# A nanobody against an Alicyclobacillus helix-turn-helix protein

A greasy leucine, set in a loop among acidic aspartates, marks this site on a helix-turn-helix protein from Alicyclobacillus. The binder is a nanobody. All structures and binding changes here are computed predictions, not laboratory observations.

Target: MKLSLNVPVVKQFMQKKGWNERDLARHMGISYTTVYRAMRGQRGVGGLFVKKLMCVVGGDLALDDVVIDVTLLPGGNEIQDKG

Starting nanobody: EVQLQASGGGLVQAGGSLRLSCAASGRTEIIFTVAWFRQAPGKEREFVTAIRWLGIRTSYTDSVKGRFTISRDNAKNTVYLEMNSLKPEDTAVYYCATDLSLRSRISTSESDYDYWGQGTQVTVSS

In silico complex, binder last:
């Protein structure tokens, strides 16, 4: 499984909060550079990054809102809500 | 600030197929979730299916799973509902609606949806 950040959705969250990327990094407890690169696709997102992101957004967003398994991108199947 | 145009309804025989479209215009960047609801004569409006506007998550009510497919084309700001294996009990006015709120679960409550399109009639004859 290989994960990619759903940048457009993270931007929607940041816009709702009035946050720039430095604010996001501060609330996640990670460096600005890490957020900067993740938001530009310049690094993959690991489990720790995802865990910290979910601590910040989890009240408003689910995990599959903020990350995408890249094996499910065009040419694969969409994720479906099992509820 | 968001306008929705639903289209594609019509009359089909049981077992047939239809594809509905919901075109969004205006401030479409604020949309989080698009849903289809339907209202049969004499019944309350009920949730059918939804999709994240910028994500990939979908949700379906149990009675349509395996028969209906929701999809989107963001280049056209349009959500589609492909309805297959239609049954007479699918007869209803179908509405698309948008939820602008960030919610971790897709809401099935019509009161959580902010902007609504006009309905398009789907009639399935036996």
């Amino acid at each position: 499984m290989k994960l990619s950040l759903n940048v457009p959705v993270v931007k929607q969250f940041m816009q709702k909060k009035g946050w720039n990327e430095r604010d996001l990094a501060r609330h996640m407890g990670i460096s600005y550079t890490t957020v900067y690169r993740a938001m530009r696709g310049q690094r993959g997102v690991g489990g720790l990054f995802v865990k910290k992101l979910m601590c910040v957004v989890g009240g408003d967003l689910a995990l599959d809102d903020v990350v995408i398994d890249v094996t499910l991108l065009p040419g694969g199947n969409e994720i479906q809500d099992k509820g | 600030e968001v306008q929705l145009q639903a289209s594609g309804g019509g009359l089909v025989q049981a077992g047939g197929s239809l594809r509905l479209s919901c075109a969004a215009s205006g401030r479409t960047e604020i949309i989080f979730t698009v849903a289809w609801f339907r209202q049969a004569p004499g019944k309350e409006r009920e949730f059918v299916t939804a999709i994240r506007w910028l994500g990939i998550r979908t949700s379906y009510t149990d009675s349509v799973k395996g028969r209906f497919t929701i999809s989107r084309d963001n280049a056209k700001n349009t959500v589609y509902l492909e309805m297959n294996s239609l049954k007479p009990e699918d007869t209803a006015v179908y509405y698309c609606a948008t939820d602008l709120s960030l919610r971790s679960r897709i809401s099935t409550s019509e009161s959580d949806y902010d902007y609504w399109g006009q309905g398009t009639q789907v009639t399935v004859s036996s």

Numbering runs sequentially along each chain. That leucine is target L61, and the nanobody meets the site with its three binding loops, CDR1, CDR2 and CDR3. Every replacement is in the nanobody, and each mutant is built on and compared with the current lead, the best design so far.

## R52->K + I56->V

Is this mutant predicted to bind more or less avidly? Less avidly. In CDR2, R52 forms a salt bridge with target D65, and I56 rests against target I79. Lysine keeps the charge but lacks arginine's forked tip, and valine is shorter than isoleucine. Either could matter, but the mutant has no reliable pose to inspect.

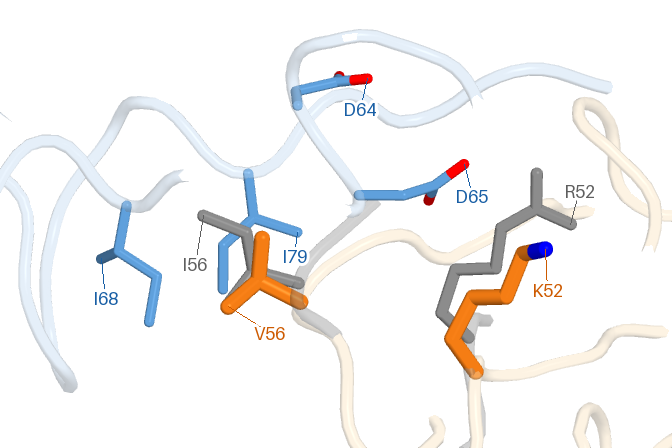
I56->V and R52->K near target D64, D65, I68 and I79, with old side chains gray, new ones orange and target residues blue. Each close-up shows one of several predicted models, with close polar atoms joined by dashes; a bond that most other predictions lack is treated as absent in the text.

## I30->L + L54->M

Would you keep this mutant or drop it? Drop it; predicted binding suffers. I30 in CDR1 only grazes target Q12, whereas L54 in CDR2 lies against target P8 and Q12. Flexible methionine may fit that helix less snugly, though its placement is uncertain.

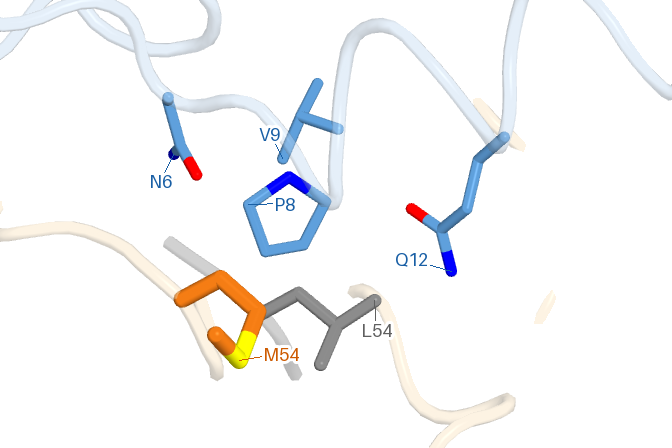
L54->M beside target N6, P8, V9 and Q12.

## I30->L + R57->K

Is this mutant a stronger binder? No, it is predicted to bind about as well, and the current lead stays. R57 in CDR2 forms salt bridges with target D64 and D65, and lysine might preserve that attraction, although no firm pose confirms it. I30->L appears tolerable here, which casts suspicion on methionine in the previous mutant.

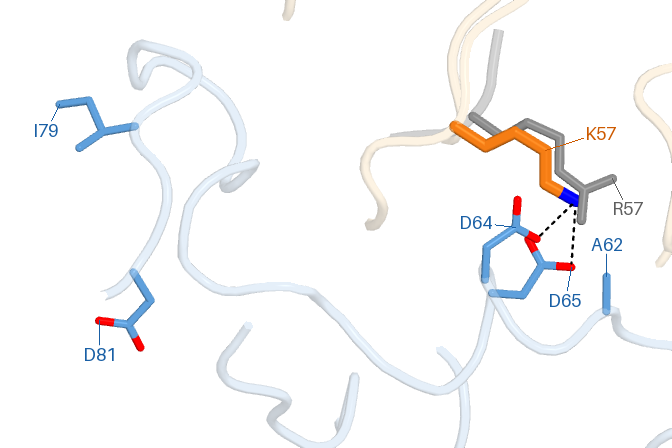
R57->K with target A62, D64, D65, I79 and D81.

## F32->Y + L54->D + G55->S + I56->P

What do these replacements do to predicted affinity? They reduce it. F32 in CDR1 leans on target L61 and gains a polar hydroxyl. In CDR2, aspartate replaces the leucine facing target P8, serine adds bulk near target N6, and proline constrains the backbone. With the pose unresolved, no single cause stands out.

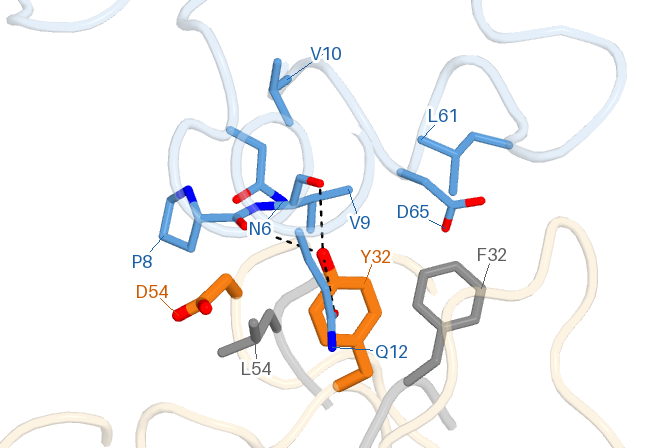
F32->Y and L54->D among target N6, P8, V9, Q12 and L61.

## I30->D + I31->Y + R52->E + L54->S

Should we expect tighter or looser binding? Looser. Glutamate at 52 would probably repel target D65, and serine offers target P8 little nonpolar surface. The CDR1 replacements might also disturb the hydrogen bond from I31's backbone to target Q12. These remain inferences, since the mutant cannot be placed with confidence.

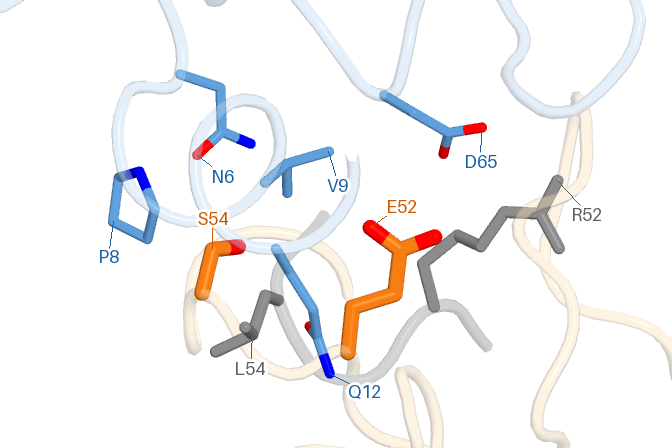
L54->S and R52->E near target P8, Q12 and D65.

## L54->N + G55->T + R105->S + I106->L

Is this mutant worth keeping? No; modelled binding declines. G55 and the CDR3 residues R105 and I106 only brush the target. L54 has the substantial contact, making polar asparagine a plausible culprit, though no dependable pose settles the matter.

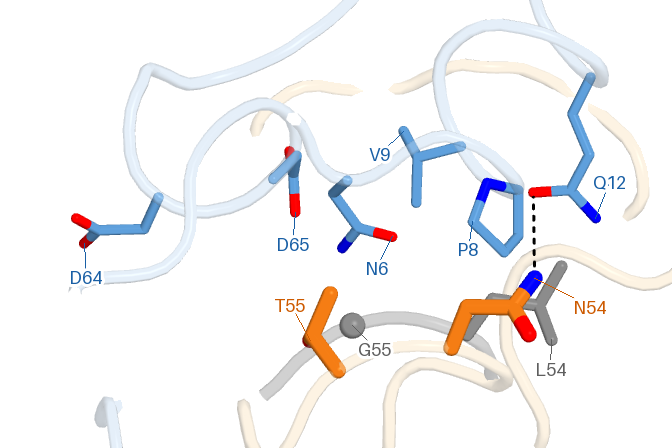
L54->N and G55->T near target N6, P8, V9 and Q12.

## I31->T + L102->S

Does this pair make a stronger binder? No, a weaker one is predicted. L102 in CDR3 nestles among target F13, K16 and L61, a space that small, polar serine would likely leave unfilled. Threonine could in principle keep I31's backbone bond to target Q12, but the mutant's geometry is unclear.

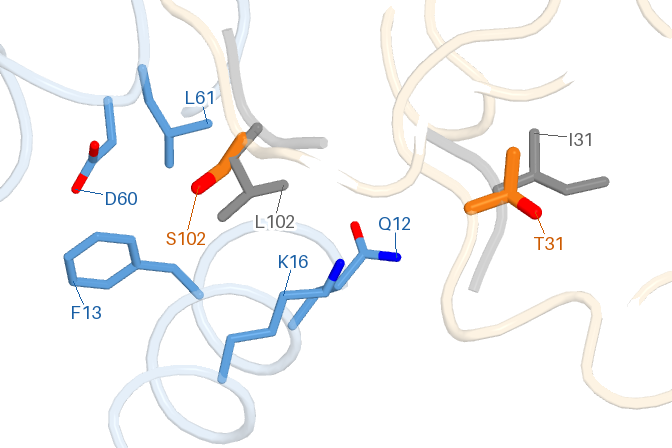
L102->S and I31->T with target Q12, F13, K16 and L61.

## I56->V + R57->N + T58->V + S104->I

How does computed affinity respond? It falls. Asparagine gives up the charge that pairs R57 with target D64 and D65. In CDR3, S104 lies against target L61 and A62 and bonds backbone to backbone with target D60, so bulky isoleucine may crowd it. The valines alter residues touching target I79. No trustworthy pose separates these effects.

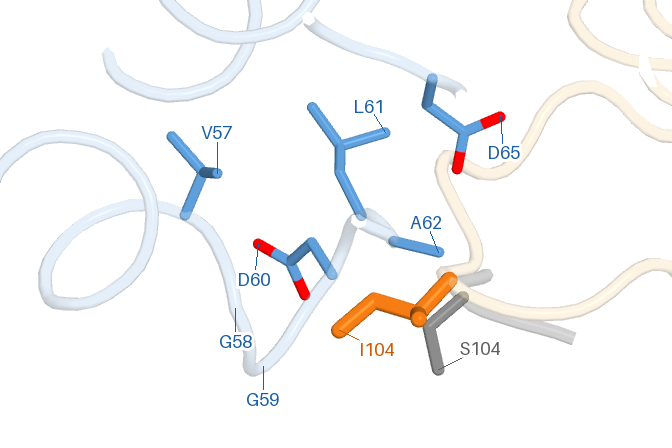
S104->I, laid onto the earlier design's pose, beside target D60, L61 and A62.

## R52->Y + L54->S + R57->E + T58->L

Is the predicted grip firmer or weaker? Weaker, with no convincing pose. Both CDR2 arginines facing target D65 are gone, and glutamate brings a like charge toward it. Serine again shrinks position 54, while leucine replaces T58, whose backbone bonds to target I79 and D81. Charge mismatch is one likely contributor.

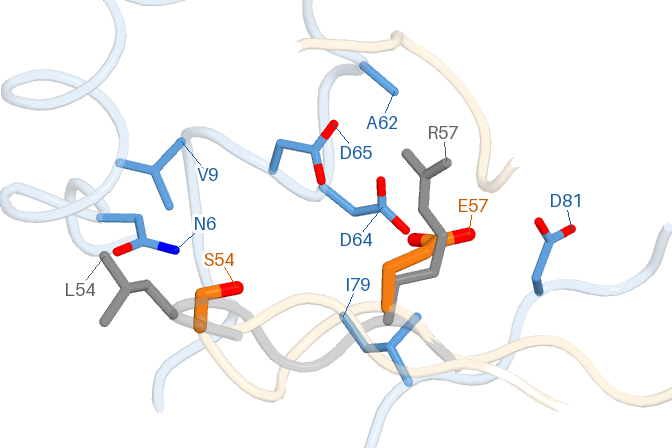
L54->S and R57->E, laid onto the earlier design's pose, near target N6, V9, D64 and D65.

## E29->N + F32->Q

Keep this mutant or let it go? Let it go; expected binding worsens. E29 in CDR1 bonds to target Q12 through its backbone, which asparagine could also do. Glutamine, however, removes the ring against target L61, perhaps the greater loss, though the pose is too uncertain to tell.

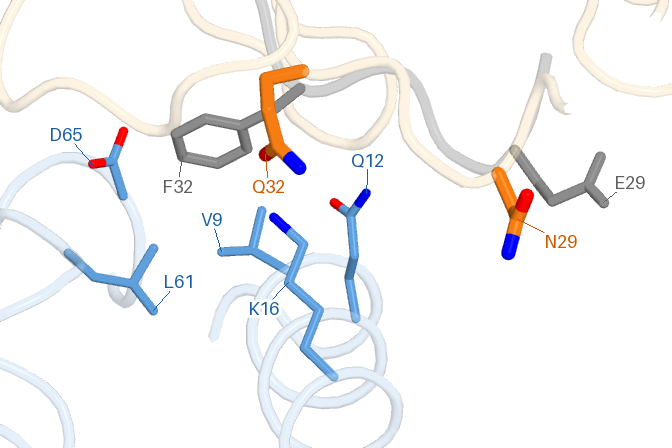
F32->Q and E29->N near target V9, Q12, K16 and L61.

## L54->F + S104->A

Is a stronger binder predicted? Yes, far stronger, and it becomes the current lead. F54 keeps the contact with target P8 and Q12 and adds a backbone hydrogen bond to target N6. A104 retains serine's contacts with target D60, L61 and A62. Binder F32 now also reaches target V9, and L102 trades target K16 for Q12.

A broad ring plausibly covers the helix better, and alanine suits nonpolar neighbors, but the credit cannot be divided.

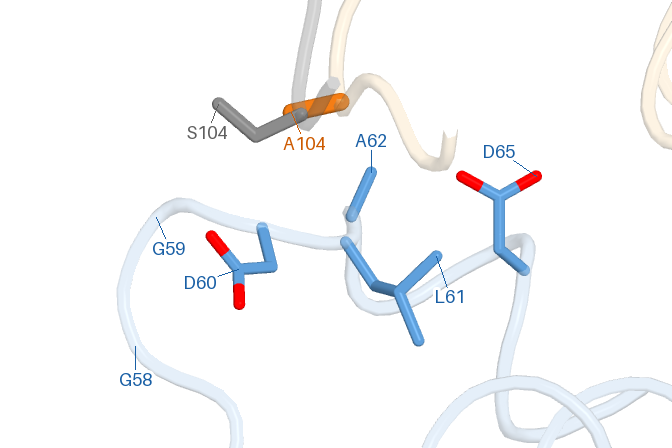
S104->A beside target D60, L61, A62 and D65.

## I56->E + L102->Y

What happens to predicted affinity? It drops sharply, and no credible pose emerges. I56 now lies against target L72 and I79, greasy partners for a charged glutamate. Tyrosine may be too large for the space L102 fills among target Q12, F13 and L61.

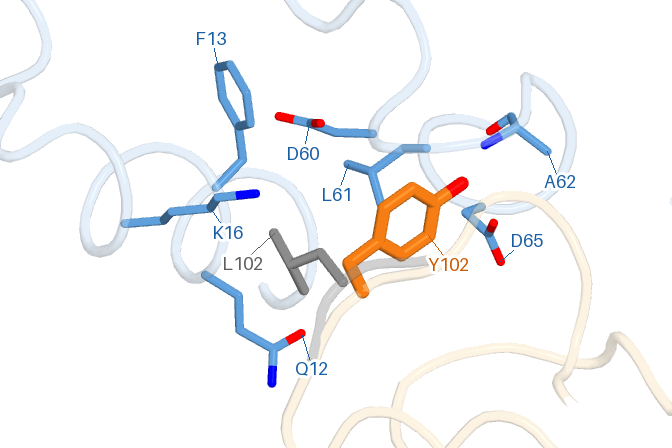
L102->Y, laid onto the earlier design's pose, among target Q12, F13, K16 and L61.

## I56->L + R105->Y

More avid or less, by prediction? More avid, so this mutant becomes the current lead. The pose shifts, and L56 meets target I68, L72 and L73 where isoleucine met L72 and I79. R105 only skimmed target D81 and G83, and Y105 makes no lasting contact. Leucine's fit in this hydrophobic cluster is the likelier explanation, though tyrosine could act indirectly.

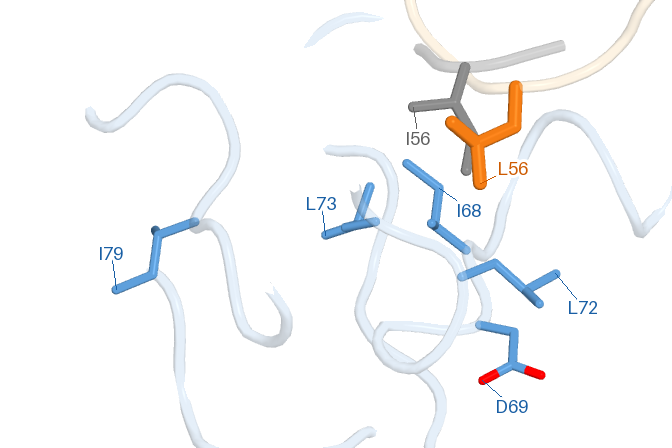
I56->L with target I68, L72, L73 and I79.

## F32->L + F54->L + L56->A + L102->F

Would you carry this mutant forward? No; predicted binding suffers badly. The ring against target V9 and L61 goes, as does the ring against target P8 and Q12. Alanine probably cannot reach the cluster around target L72, and phenylalanine may crowd target F13. Hydrophobicity alone seems insufficient, though the pose remains undetermined.

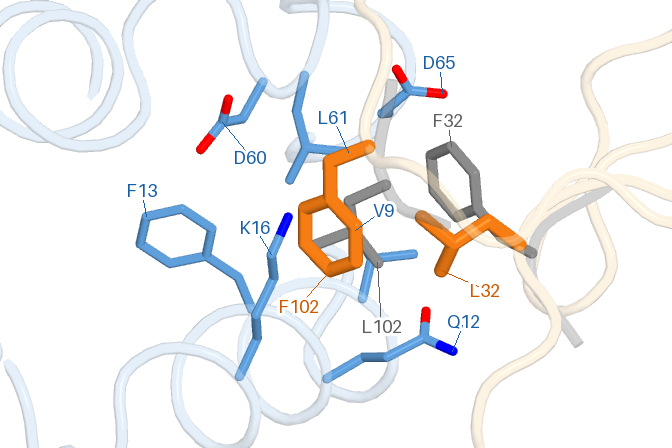
L102->F and F32->L among target V9, Q12, F13 and L61.

## I30->Q + D99->E + L102->I + R103->G

Does this mutant bind more strongly? Yes, as modelled, and it becomes the current lead. I102 keeps target Q12, F13 and L61 and adds K16, while binder A104 loses touch with target A62. G103 preserves arginine's backbone bond to target D60. Position 30 still just grazes target Q12, and 99 in CDR3 still has no stable contact. Isoleucine's shape may help, but no mutant isolates it.

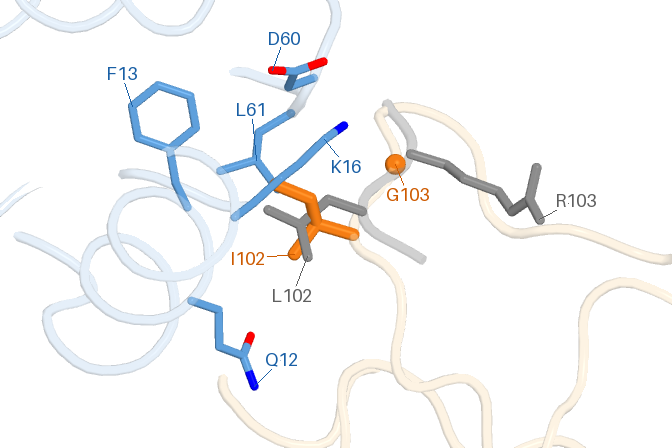
L102->I and R103->G with target Q12, F13, K16, D60 and L61.

## R57->Y + G103->F

Where does predicted affinity go? Steeply down. Tyrosine cannot replace R57's salt bridge to target D65, and phenylalanine may hinder the backbone bond from position 103 to target D60. Lacking a reliable pose, we cannot tell which matters more.

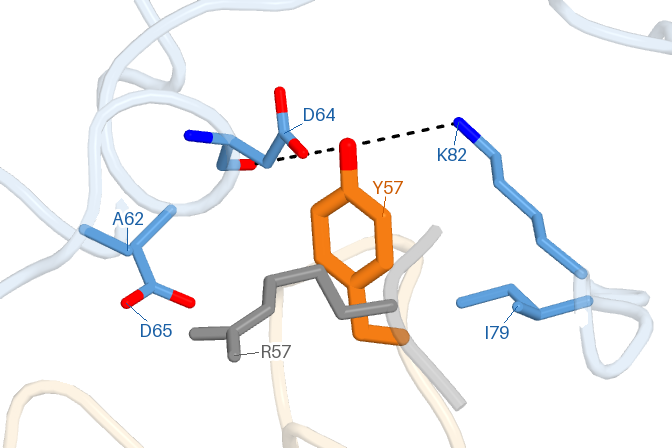
R57->Y near target A62, D64, D65, I79 and K82.

## What the target wants from a binder

The best design carries I30->Q + L54->F + I56->L + D99->E + L102->I + R103->G + S104->A + R105->Y. It is predicted to bind far better than the start, with a confidently modelled interface.

Final nanobody: EVQLQASGGGLVQAGGSLRLSCAASGRTEQIFTVAWFRQAPGKEREFVTAIRWFGLRTSYTDSVKGRFTISRDNAKNTVYLEMNSLKPEDTAVYYCATELSIGAYISTSESDYDYWGQGTQVTVSS

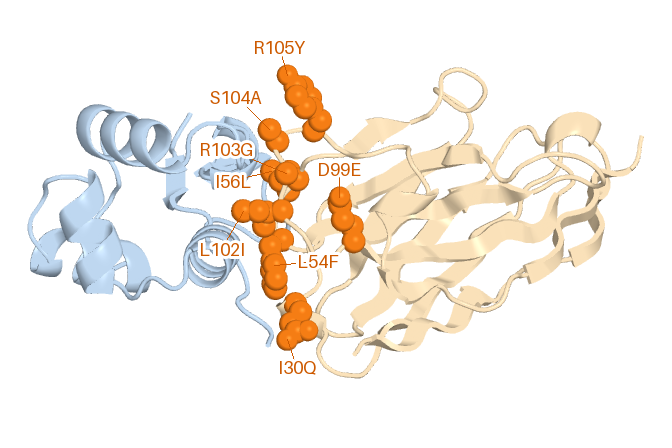
The final complex, with the target pale blue, the binder pale orange and side chains that differ from the start as orange spheres.

The predictions favor nonpolar side chains sized to each patch. That means phenylalanine at binder 32 against target V9 and L61, phenylalanine at 54 against target P8 and Q12, and leucine at 56 against target I68, L72 and L73. In CDR3, they favor isoleucine at 102 among target Q12, F13, K16 and L61, and a small alanine at 104 beside L61.

They also favor positive charge facing target D65, supplied by arginines at binder 52 and 57, with lysine apparently tolerated at 57. Backbone hydrogen bonds complete the interface, from binder 29 and 31 to target Q12, from 54 to target N6, and from 103 to target D60.

The predictions argue against acidic or neutral replacements for those arginines, polar side chains at 32, 54, 56 or 102, rings at 102 or 103, and bulk at 104. Because replacements always come in groups, each preference is an inference from combined changes.